User: The target is an integrase DNA-binding domain-containing protein from Pseudomonadota.

Target sequence: MALKITPLSDSALKAAKPREKPYKLADGEGLYLELMPTASKLWRLKYRHLGKENRLALGSYPEVTLVQARKKRSEARQLISEGKDPFA

Starting antibody Fv, with heavy (HC) and light (LC) chains each numbered sequentially: VH: QVQLVQSGAEVKKPGSSVKVSCKASGYNSLLAFISWVRQAPGQGLEWMGRIIILFNMINYAQKFQGRVTITADKSTSTAYMELSSLRSEDTAVYYCARNGNKPDSEDAMYYWGQGTTVTVSS VL: QSVLTQPPSASGTPGQRVTISCSGSSSNIRFNDVNWYQQLPGTAPKLLIYDTKPASRGVPDRFSGSKSGTSASLAISGLQSEDEADYYCAAWDDILSAGVFGGGIKLTVL

A model of the two together, with the target as the first chain:
Amino acid sequence: MALKITPLSDSALKAAKPREKPYKLADGEGLYLELMPTASKLWRLKYRHLGKENRLALGSYPEVTLVQARKKRSEARQLISEGKDPFA
Amino acid sequence: QVQLVQSGAEVKKPGSSVKVSCKASGYNSLLAFISWVRQAPGQGLEWMGRIIILFNMINYAQKFQGRVTITADKSTSTAYMELSSLRSEDTAVYYCARNGNKPDSEDAMYYWGQGTTVTVSS
Amino acid sequence: QSVLTQPPSASGTPGQRVTISCSGSSSNIRFNDVNWYQQLPGTAPKLLIYDTKPASRGVPDRFSGSKSGTSASLAISGLQSEDEADYYCAAWDDILSAGVFGGGIKLTVL
Repeated sequence: MALKITPLSDSALKAAKPREKPYKLADGEGLYLELMPTASKLWRLKYRHLGKENRLALGSYPEVTLVQARKKRSEARQLISEGKDPFA
Repeated sequence: QVQLVQSGAEVKKPGSSVKVSCKASGYNSLLAFISWVRQAPGQGLEWMGRIIILFNMINYAQKFQGRVTITADKSTSTAYMELSSLRSEDTAVYYCARNGNKPDSEDAMYYWGQGTTVTVSS
Repeated sequence: QSVLTQPPSASGTPGQRVTISCSGSSSNIRFNDVNWYQQLPGTAPKLLIYDTKPASRGVPDRFSGSKSGTSASLAISGLQSEDEADYYCAAWDDILSAGVFGGGIKLTVL
């Protein structure tokens, strides 16, 4: 399986503007940046565990960079692949 | 069941520091969120900060930025909060609290320590 | 000064329905879960409501949470004397990157 989905760039993250409602910019494998109407840019990781969809908060952009967010994704997804809940 | 046990009461002089420990026992989680909340006598709850232990990712309330240091030791399942440059208004009960087992509740404080009374007097 | 605003007190009689309010902003209540904590005298706080639902099966069904816009409410139906406590709303604030509490409300059961 190829893991080549890296759709976000730093320029896209910097350029993203708030809207009236929250919206998401996906990076793949469940990682996305949620842009809040307050202009906050929040990293989230969406995943499935025991048939339920869950999410983790991974911090705020730009304090947490794209590279750091992807690293946190990898760490959490490894726990999921081992059958462990990252939150449990 | 998760239990949080905090270090004992402390009496401190103004200008000193205090370090409160919070040891988790029972059920351990790799993605534990430990929050610190204080309550001065007769006052409300005041959020101080939180650590996500796996990532060593820490947030501090602006009021305490520069005076509070939150750390954790995964091997002992213990979190620490150190408050420096103590003043009389830092006299309070200091609580640690941990997230529950539900993924959407990282901000919810399901399990609470017994509290640590810190008294700052000259 | 609390980031979330609560009235300082409320009261009711046994059997009554009481609603306790909490006001916030777009950086906290509007887009984040609101949690409610009960604190009996001399004890640590207890998570009562997670988002809008009871935090555990041990929380009586007469407690419920709701929110609309930047405001949240805790409702207690069939008020009982043991419900006399301090109640705090709490949420994450996206701008402050911190948890925030209301000032607390003392509920008296008359």

Advisor: All structures and binding effects discussed here are computed predictions, not experimental measurements.

User: What does LC D94I do?

Advisor: LC Asp94, in CDR-L3, has no assignable contacts because the starting antibody lacks a reliable docking position. The change is predicted to diminish binding. Placement remains uncertain, so contacts cannot explain why, and the starting design stays as the incumbent.

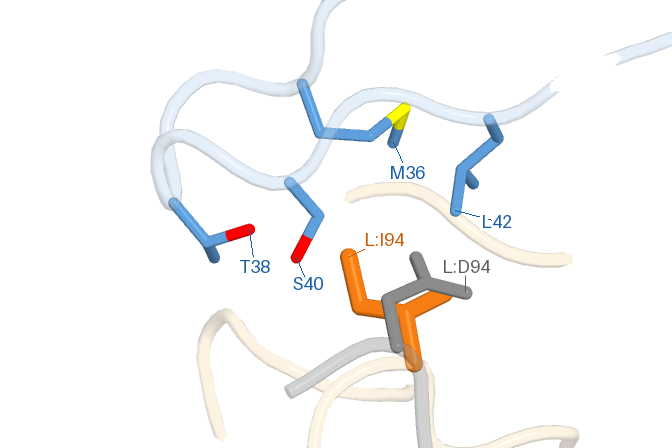
LC D94I is shown near target Met36, Thr38, Ser40 and Leu42, with the old side chain gray, the new one orange and target residues blue. Here and below, any dashes link polar atoms that lie close in one sampled model; the text follows the consensus of the predictions, so the two can differ.

User: How about HC N28L/N99E with LC D33G/P54R?

Advisor: These sit in CDR-H1, H3, L1 and L2, respectively, with no dependable contacts beforehand. Together they are predicted to boost binding greatly, and this variant becomes the incumbent. The antibody now docks confidently, with HC Leu28 against target Pro86, while the other three make no lasting contact. A nonpolar leucine plausibly suits the proline ring, but no single change can take the credit.

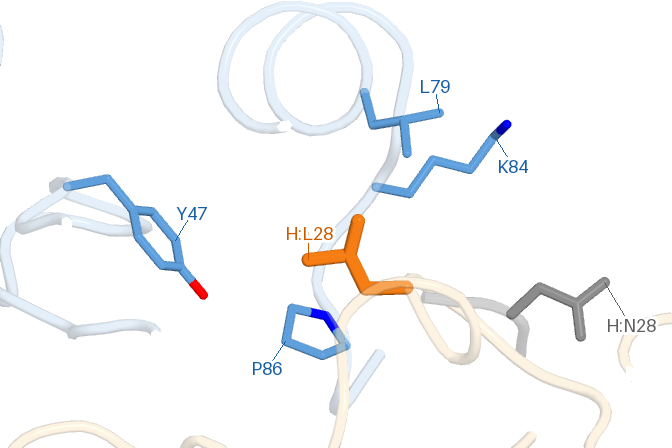
HC N28L appears near target Tyr47, Leu79, Lys84 and Pro86, with the old binder overlaid on the new pose.

User: On that background, what about HC Y27M/Y111I?

Advisor: HC Tyr27, in CDR-H1, lies along target Gly83 through Pro86 and hydrogen-bonds to the Lys84 backbone. HC Tyr111, in CDR-H3, has no stable contact. The prediction is diminished binding. Neither replacement engages the target, which suggests that methionine cannot stand in for the tyrosine's ring and hydroxyl, though HC Y111I may contribute.

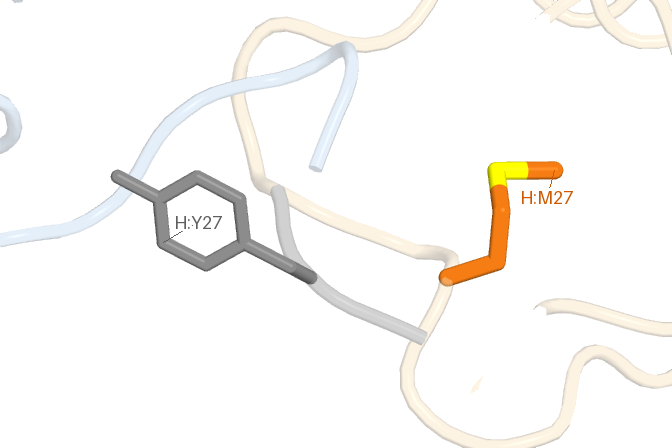
HC Y27M is shown with the old binder overlaid on the new pose and no target residue close enough to draw.

User: And HC Y27I with LC F31I?

Advisor: HC Tyr27 holds that same loop, while LC Phe31, in CDR-L1, rests on target Pro22 and Pro37. This pair is predicted to diminish binding sharply. The antibody no longer docks reliably, perhaps because both proline-containing patches lose a flat aromatic partner at once.

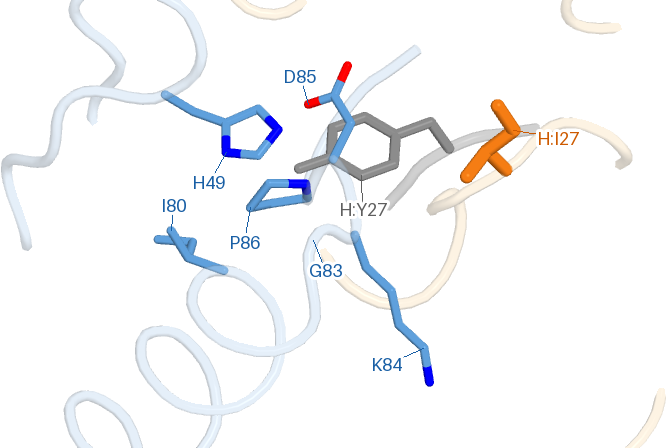
HC Y27I is drawn with target His49, Ile80 and Gly83 through Pro86.

User: What happens with HC G100T and LC I95S?

Advisor: HC Gly100, in CDR-H3, has no persistent contact, and LC Ile95, in CDR-L3, leans on target Thr38. Binding is predicted to diminish. LC Ser95 gives up that contact, LC Asp94 loses target Met36 and Ser40, and HC Tyr27 loses target Pro86. Serine may be too small, or threonine may constrain CDR-H3.

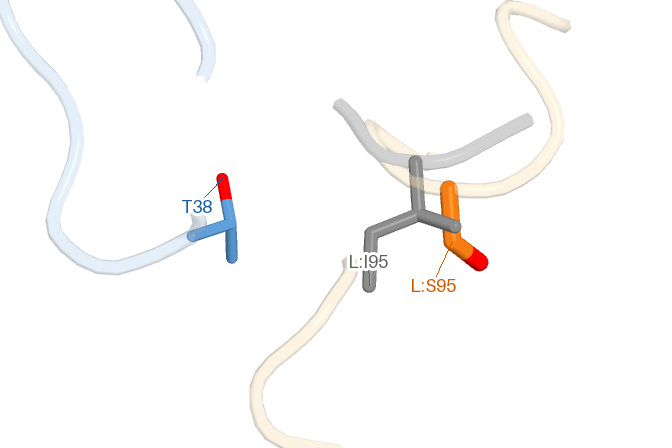
LC I95S is shown beside target Thr38.

User: What about HC L54M/D104R/Y111F with LC D94H?

Advisor: HC Leu54, in CDR-H2, grazes target Glu75 and Leu79, while HC Asp104 and Tyr111 have no steady partners. LC Asp94 meets target Met36 and Thr38 and makes a backbone hydrogen bond with Ser40. The combination is predicted to diminish binding greatly. No dependable pose remains. Replacing LC Asp94, the most engaged of the four, is a plausible but unisolated cause.

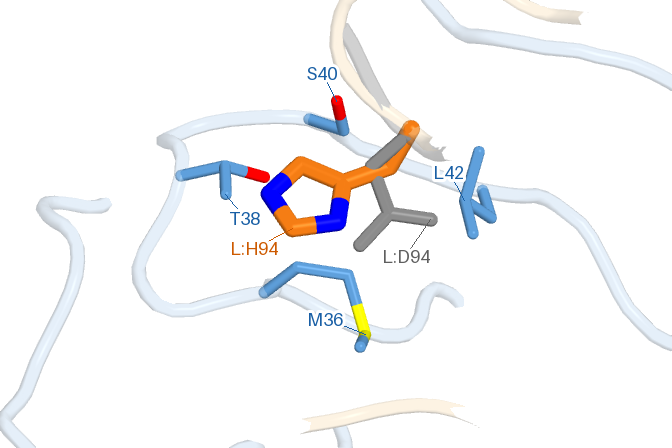
LC D94H is overlaid on the earlier pose near target Met36, Thr38, Ser40 and Leu42.

User: How does LC N32M fare?

Advisor: LC Asn32, in CDR-L1, only brushes target Met36. Methionine is predicted to boost binding, and it joins the incumbent. It packs against target Leu42, and LC Asp94 gains packing on target Ser40. The longer, nonpolar side chain probably reaches a hydrophobic spot on the strand that asparagine cannot use.

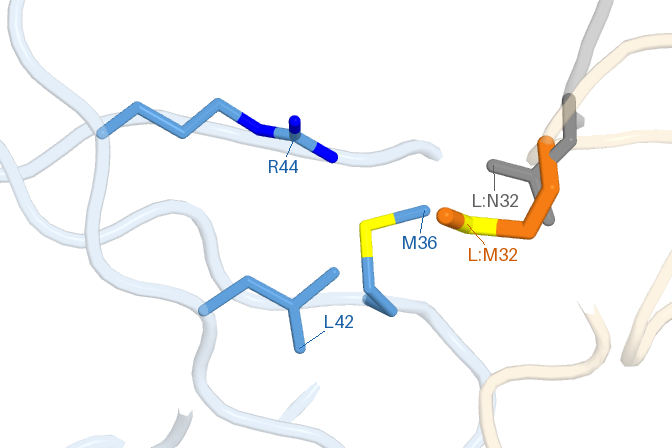
LC N32M is shown with target Met36, Leu42 and Arg44.

User: What follows from HC R98F/N101S with LC S27Q/F31E?

Advisor: In CDR-H3, HC Arg98 skims target Phe87, and HC Asn101 skims target Asn54 and Leu56. LC Ser27 just reaches target Thr38, while LC Phe31 covers the two prolines. Predicted binding diminishes steeply, and docking becomes uncertain. A charged glutamate likely suits those proline rings poorly, although any of the four changes could contribute.

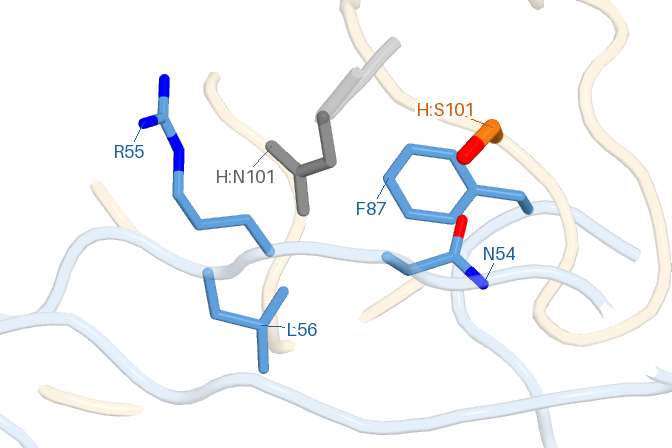
HC N101S is overlaid on the earlier pose near target Asn54, Arg55, Leu56 and Phe87.

User: And LC F31G alone?

Advisor: This removes the ring that sits on target Pro22 and Pro37, and it is predicted to diminish binding. Glycine manages only a glancing contact with target Met36. Because the change stands alone, it supports a role for phenylalanine here, probably through nonpolar packing.

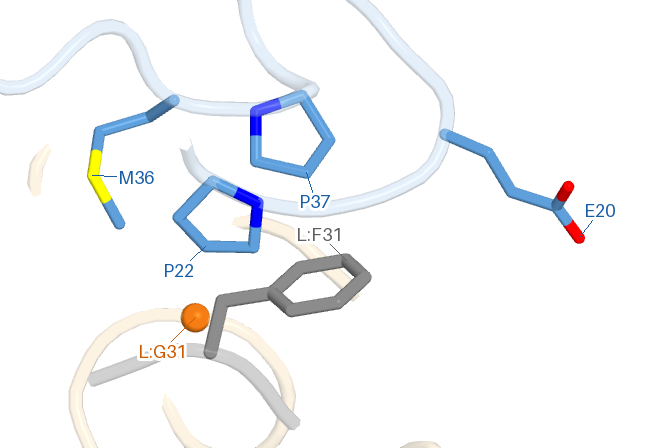
LC F31G appears with target Glu20, Pro22, Met36 and Pro37.

User: What does HC K102P with LC D94L do?

Advisor: HC Lys102, in CDR-H3, lightly touches target Arg55. LC Asp94 packs against and hydrogen-bonds with target Thr38 and Ser40, the latter through a backbone bond. The pair is predicted to diminish binding severely. HC Pro102 meets target Asn54, LC Leu94 meets target Met36 and HC Met57 gains target Ala57, but LC Met32 and Ile95 lose their packing. The new contacts apparently cannot repay those losses and the missing hydrogen bonds.

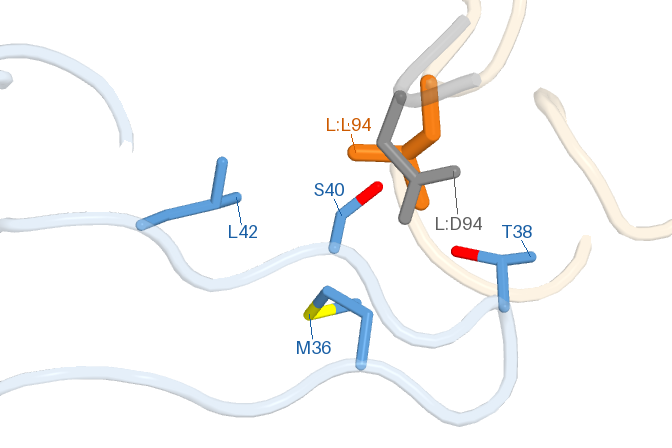
LC D94L is drawn with target Met36, Thr38, Ser40 and Leu42.

User: How about HC R98N with LC F31I?

Advisor: HC Arg98 has marginal contact with target Phe87, and LC Phe31 spans target Pro22 and Pro37. Strongly diminished binding is predicted. The pose shifts, leaving LC Ile31 on target Met36 and Pro37. HC Glu106 loses its salt bridge to target Arg55, and LC Asp94 trades its packing and backbone bond at target Ser40 for another hydrogen bond. Either change might drive this rearrangement.

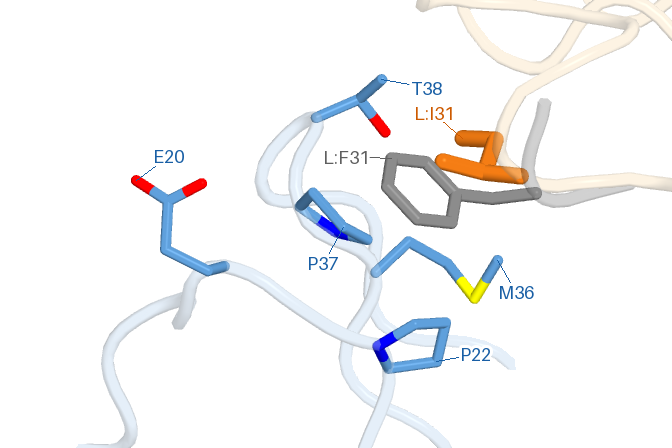
LC F31I is shown among target Glu20, Pro22, Met36, Pro37 and Thr38.

User: What about HC L54I/E106R?

Advisor: HC Leu54 grazes target Glu75 and Leu79, while HC Glu106, in CDR-H3, forms salt bridges with target Arg44 and Arg55. This variant is predicted to diminish binding. HC Ile54 still brushes target Leu79, HC Arg106 lies against target Arg55, and HC Tyr27 gains target Gly83. Both salt bridges are gone, making charge reversal the likelier cause.

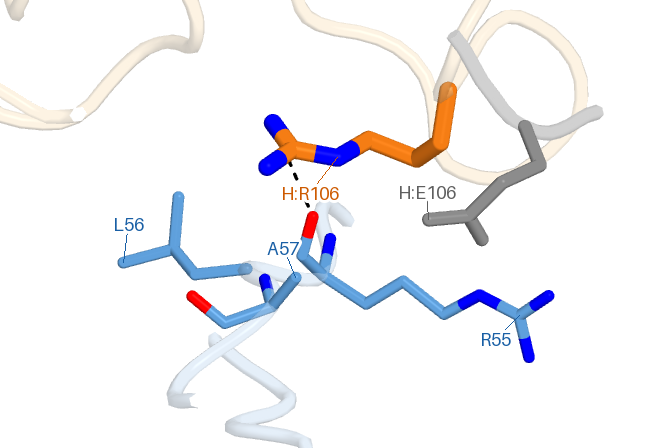
HC E106R appears near target Arg55, Leu56 and Ala57, with the old binder overlaid on the new pose.

User: And HC L28H/F55D/N101V with LC S26Q?

Advisor: HC Leu28 rests on target Asp85 and Pro86, and HC Phe55, in CDR-H2, on target Leu58, Lys72 and Glu75. HC Asn101 skims target Asn54 and Leu56, and LC Ser26 skims target Thr38. These changes are predicted to diminish binding greatly, with no reliable docking left. Putting aspartate near target Glu75 could both remove packing and add repulsion, though its share is unknown.

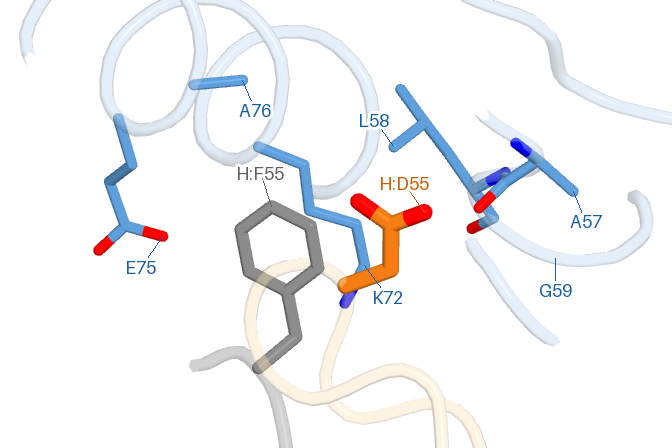
HC F55D is overlaid on the earlier pose near target residues including Leu58, Lys72 and Glu75.

User: What happens with HC S105A/D107G?

Advisor: Both are in CDR-H3, where HC Ser105 has a backbone hydrogen bond with target Arg55 and HC Asp107 has no lasting contact. The pair is predicted to boost binding and is carried into the incumbent. Neither new residue holds the target, but HC Asn101 gains a hydrogen bond to target Tyr47 and a backbone-to-backbone bond with target Arg55. The benefit therefore seems indirect, perhaps from letting the loop settle along the target strand.

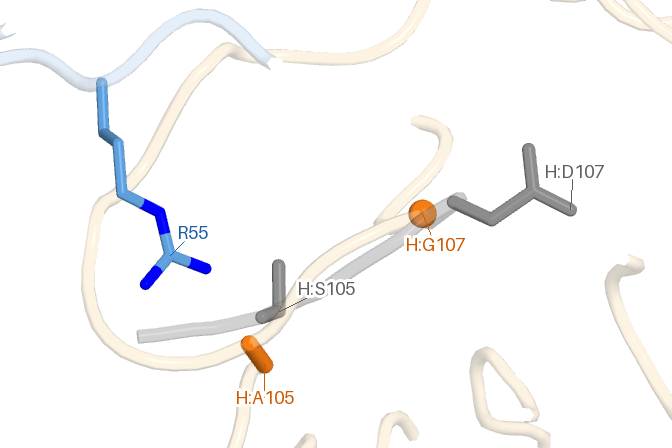
HC S105A/D107G is shown with target Arg55.

User: How does HC L31Y fare?

Advisor: HC Leu31, in CDR-H1, nestles against target helix residues Ala76, Leu79 and Ile80. Tyrosine is predicted to diminish binding sharply. It meets target Leu56 and Ala76 in a shifted pose, where HC Phe55 loses target Glu75, HC Asn101 loses target Tyr47 and LC Met32 loses target Leu42. The ring is probably too bulky for this spot.

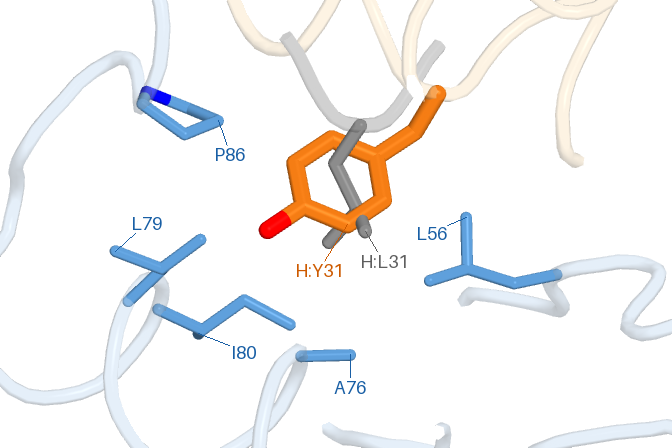
HC L31Y is drawn with target Leu56, Ala76, Leu79, Ile80 and Pro86.

User: What about HC E106Q?

Advisor: In the incumbent, HC Glu106 forms a salt bridge with target Arg44. The neutral amide is predicted to diminish binding. Glutamine hydrogen-bonds to target Arg44 and packs against Arg55, while HC Asn101 loses its bond to target Tyr47. Since the two side chains are similar in size, the negative charge probably matters.

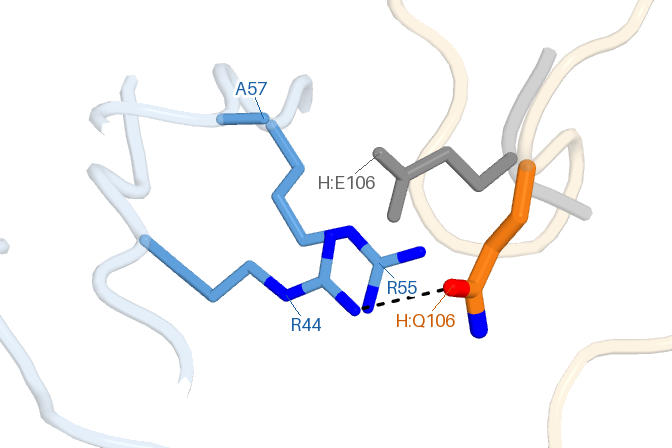
HC E106Q appears with target Arg44, Arg55 and Ala57.

User: And HC P103I with LC M32F?

Advisor: HC Pro103, in CDR-H3, contacts target Glu53 and has a backbone hydrogen bond with Arg55, while LC Met32 sits on target Leu42. Binding is expected to diminish. HC Ile103 adds target Asn54 and Arg55 packing, LC Phe32 adds target Met36, and HC Tyr27 gains target Gly83. However, HC Asn101 loses target Tyr47, and LC Asp94 exchanges its packing and backbone bond at target Ser40 for another hydrogen bond. Extra bulk may be unsettling more useful polar contacts.

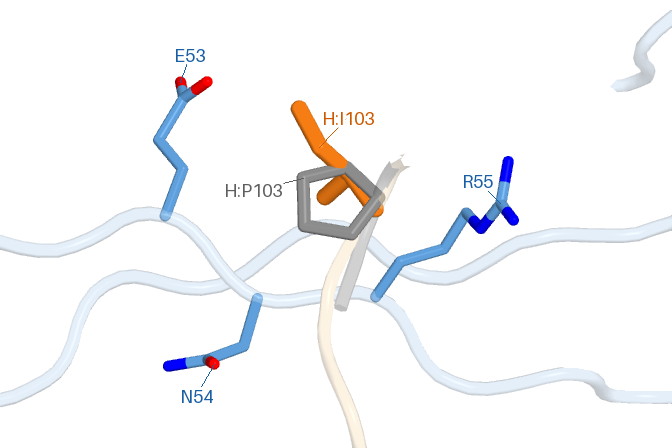
HC P103I is shown beside target Glu53, Asn54 and Arg55.

User: What does HC F55Q do?

Advisor: HC Phe55 packs against target Leu58, Lys72 and Glu75. This lone change is predicted to diminish binding greatly. The antibody can no longer be placed confidently, suggesting that the ring is an anchor, covering the leucine and the hydrocarbon portions of the two charged residues.

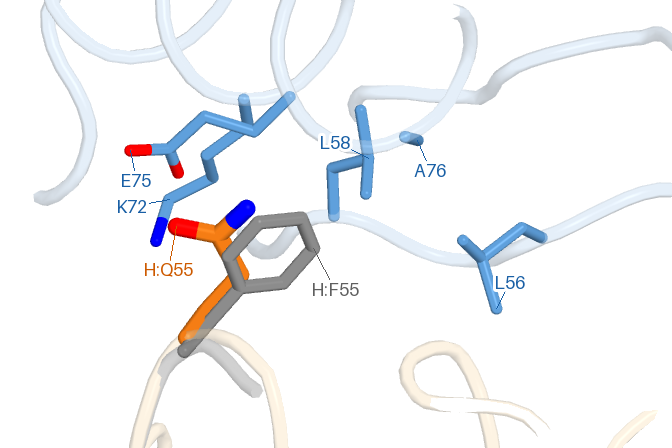
HC F55Q is overlaid on the earlier pose near target Leu56, Leu58, Lys72, Glu75 and Ala76.

User: Which design comes out best?

Advisor: The incumbent carries HC N28L/N99E/S105A/D107G and LC N32M/D33G/P54R. Together these are predicted to boost binding greatly over the start, with a confidently modelled interface.

Final sequence: VH: QVQLVQSGAEVKKPGSSVKVSCKASGYLSLLAFISWVRQAPGQGLEWMGRIIILFNMINYAQKFQGRVTITADKSTSTAYMELSSLRSEDTAVYYCAREGNKPDAEGAMYYWGQGTTVTVSS VL: QSVLTQPPSASGTPGQRVTISCSGSSSNIRFMGVNWYQQLPGTAPKLLIYDTKRASRGVPDRFSGSKSGTSASLAISGLQSEDEADYYCAAWDDILSAGVFGGGIKLTVL

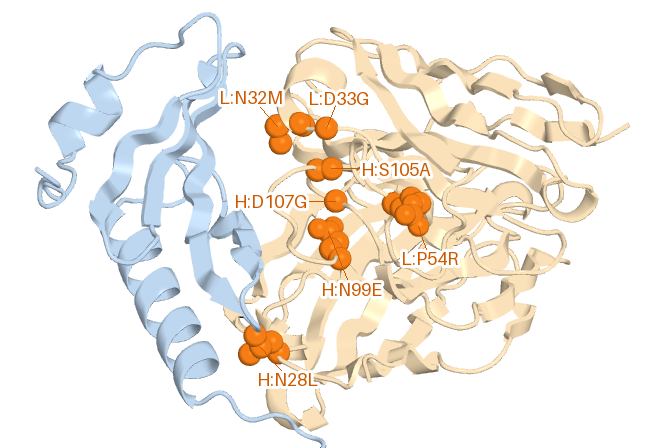
The whole final complex shows the target in pale blue and the binder in pale orange, with side chains that differ from the start as orange spheres.

User: What does this target want from a binder?

Advisor: The predictions favor nonpolar packing around a few well-placed polar contacts. Single changes support an aromatic at HC 55 against target Leu58, Lys72 and Glu75, a leucine-sized residue at HC 31 against the helix, phenylalanine at LC 31 over target Pro22 and Pro37, methionine at LC 32 on target Leu42, and a negative charge at HC 106 facing target Arg44.

Combined changes give less direct support to HC Tyr27, finally against target His49, Lys84 and Pro86, and HC Leu28, finally on target Leu79. The same holds for LC Asp94 at target Thr38 and Ser40, LC Ile95 at target Thr38, and a CDR-H3 with small residues at 105 and 107, whose Asn101 and Pro103 hydrogen-bond along the target strands.

The predictions argue against stripping the contacting aromatics, putting a bulky ring at HC 31, neutralizing or reversing the charge at HC 106, and adding packing at the expense of existing hydrogen bonds.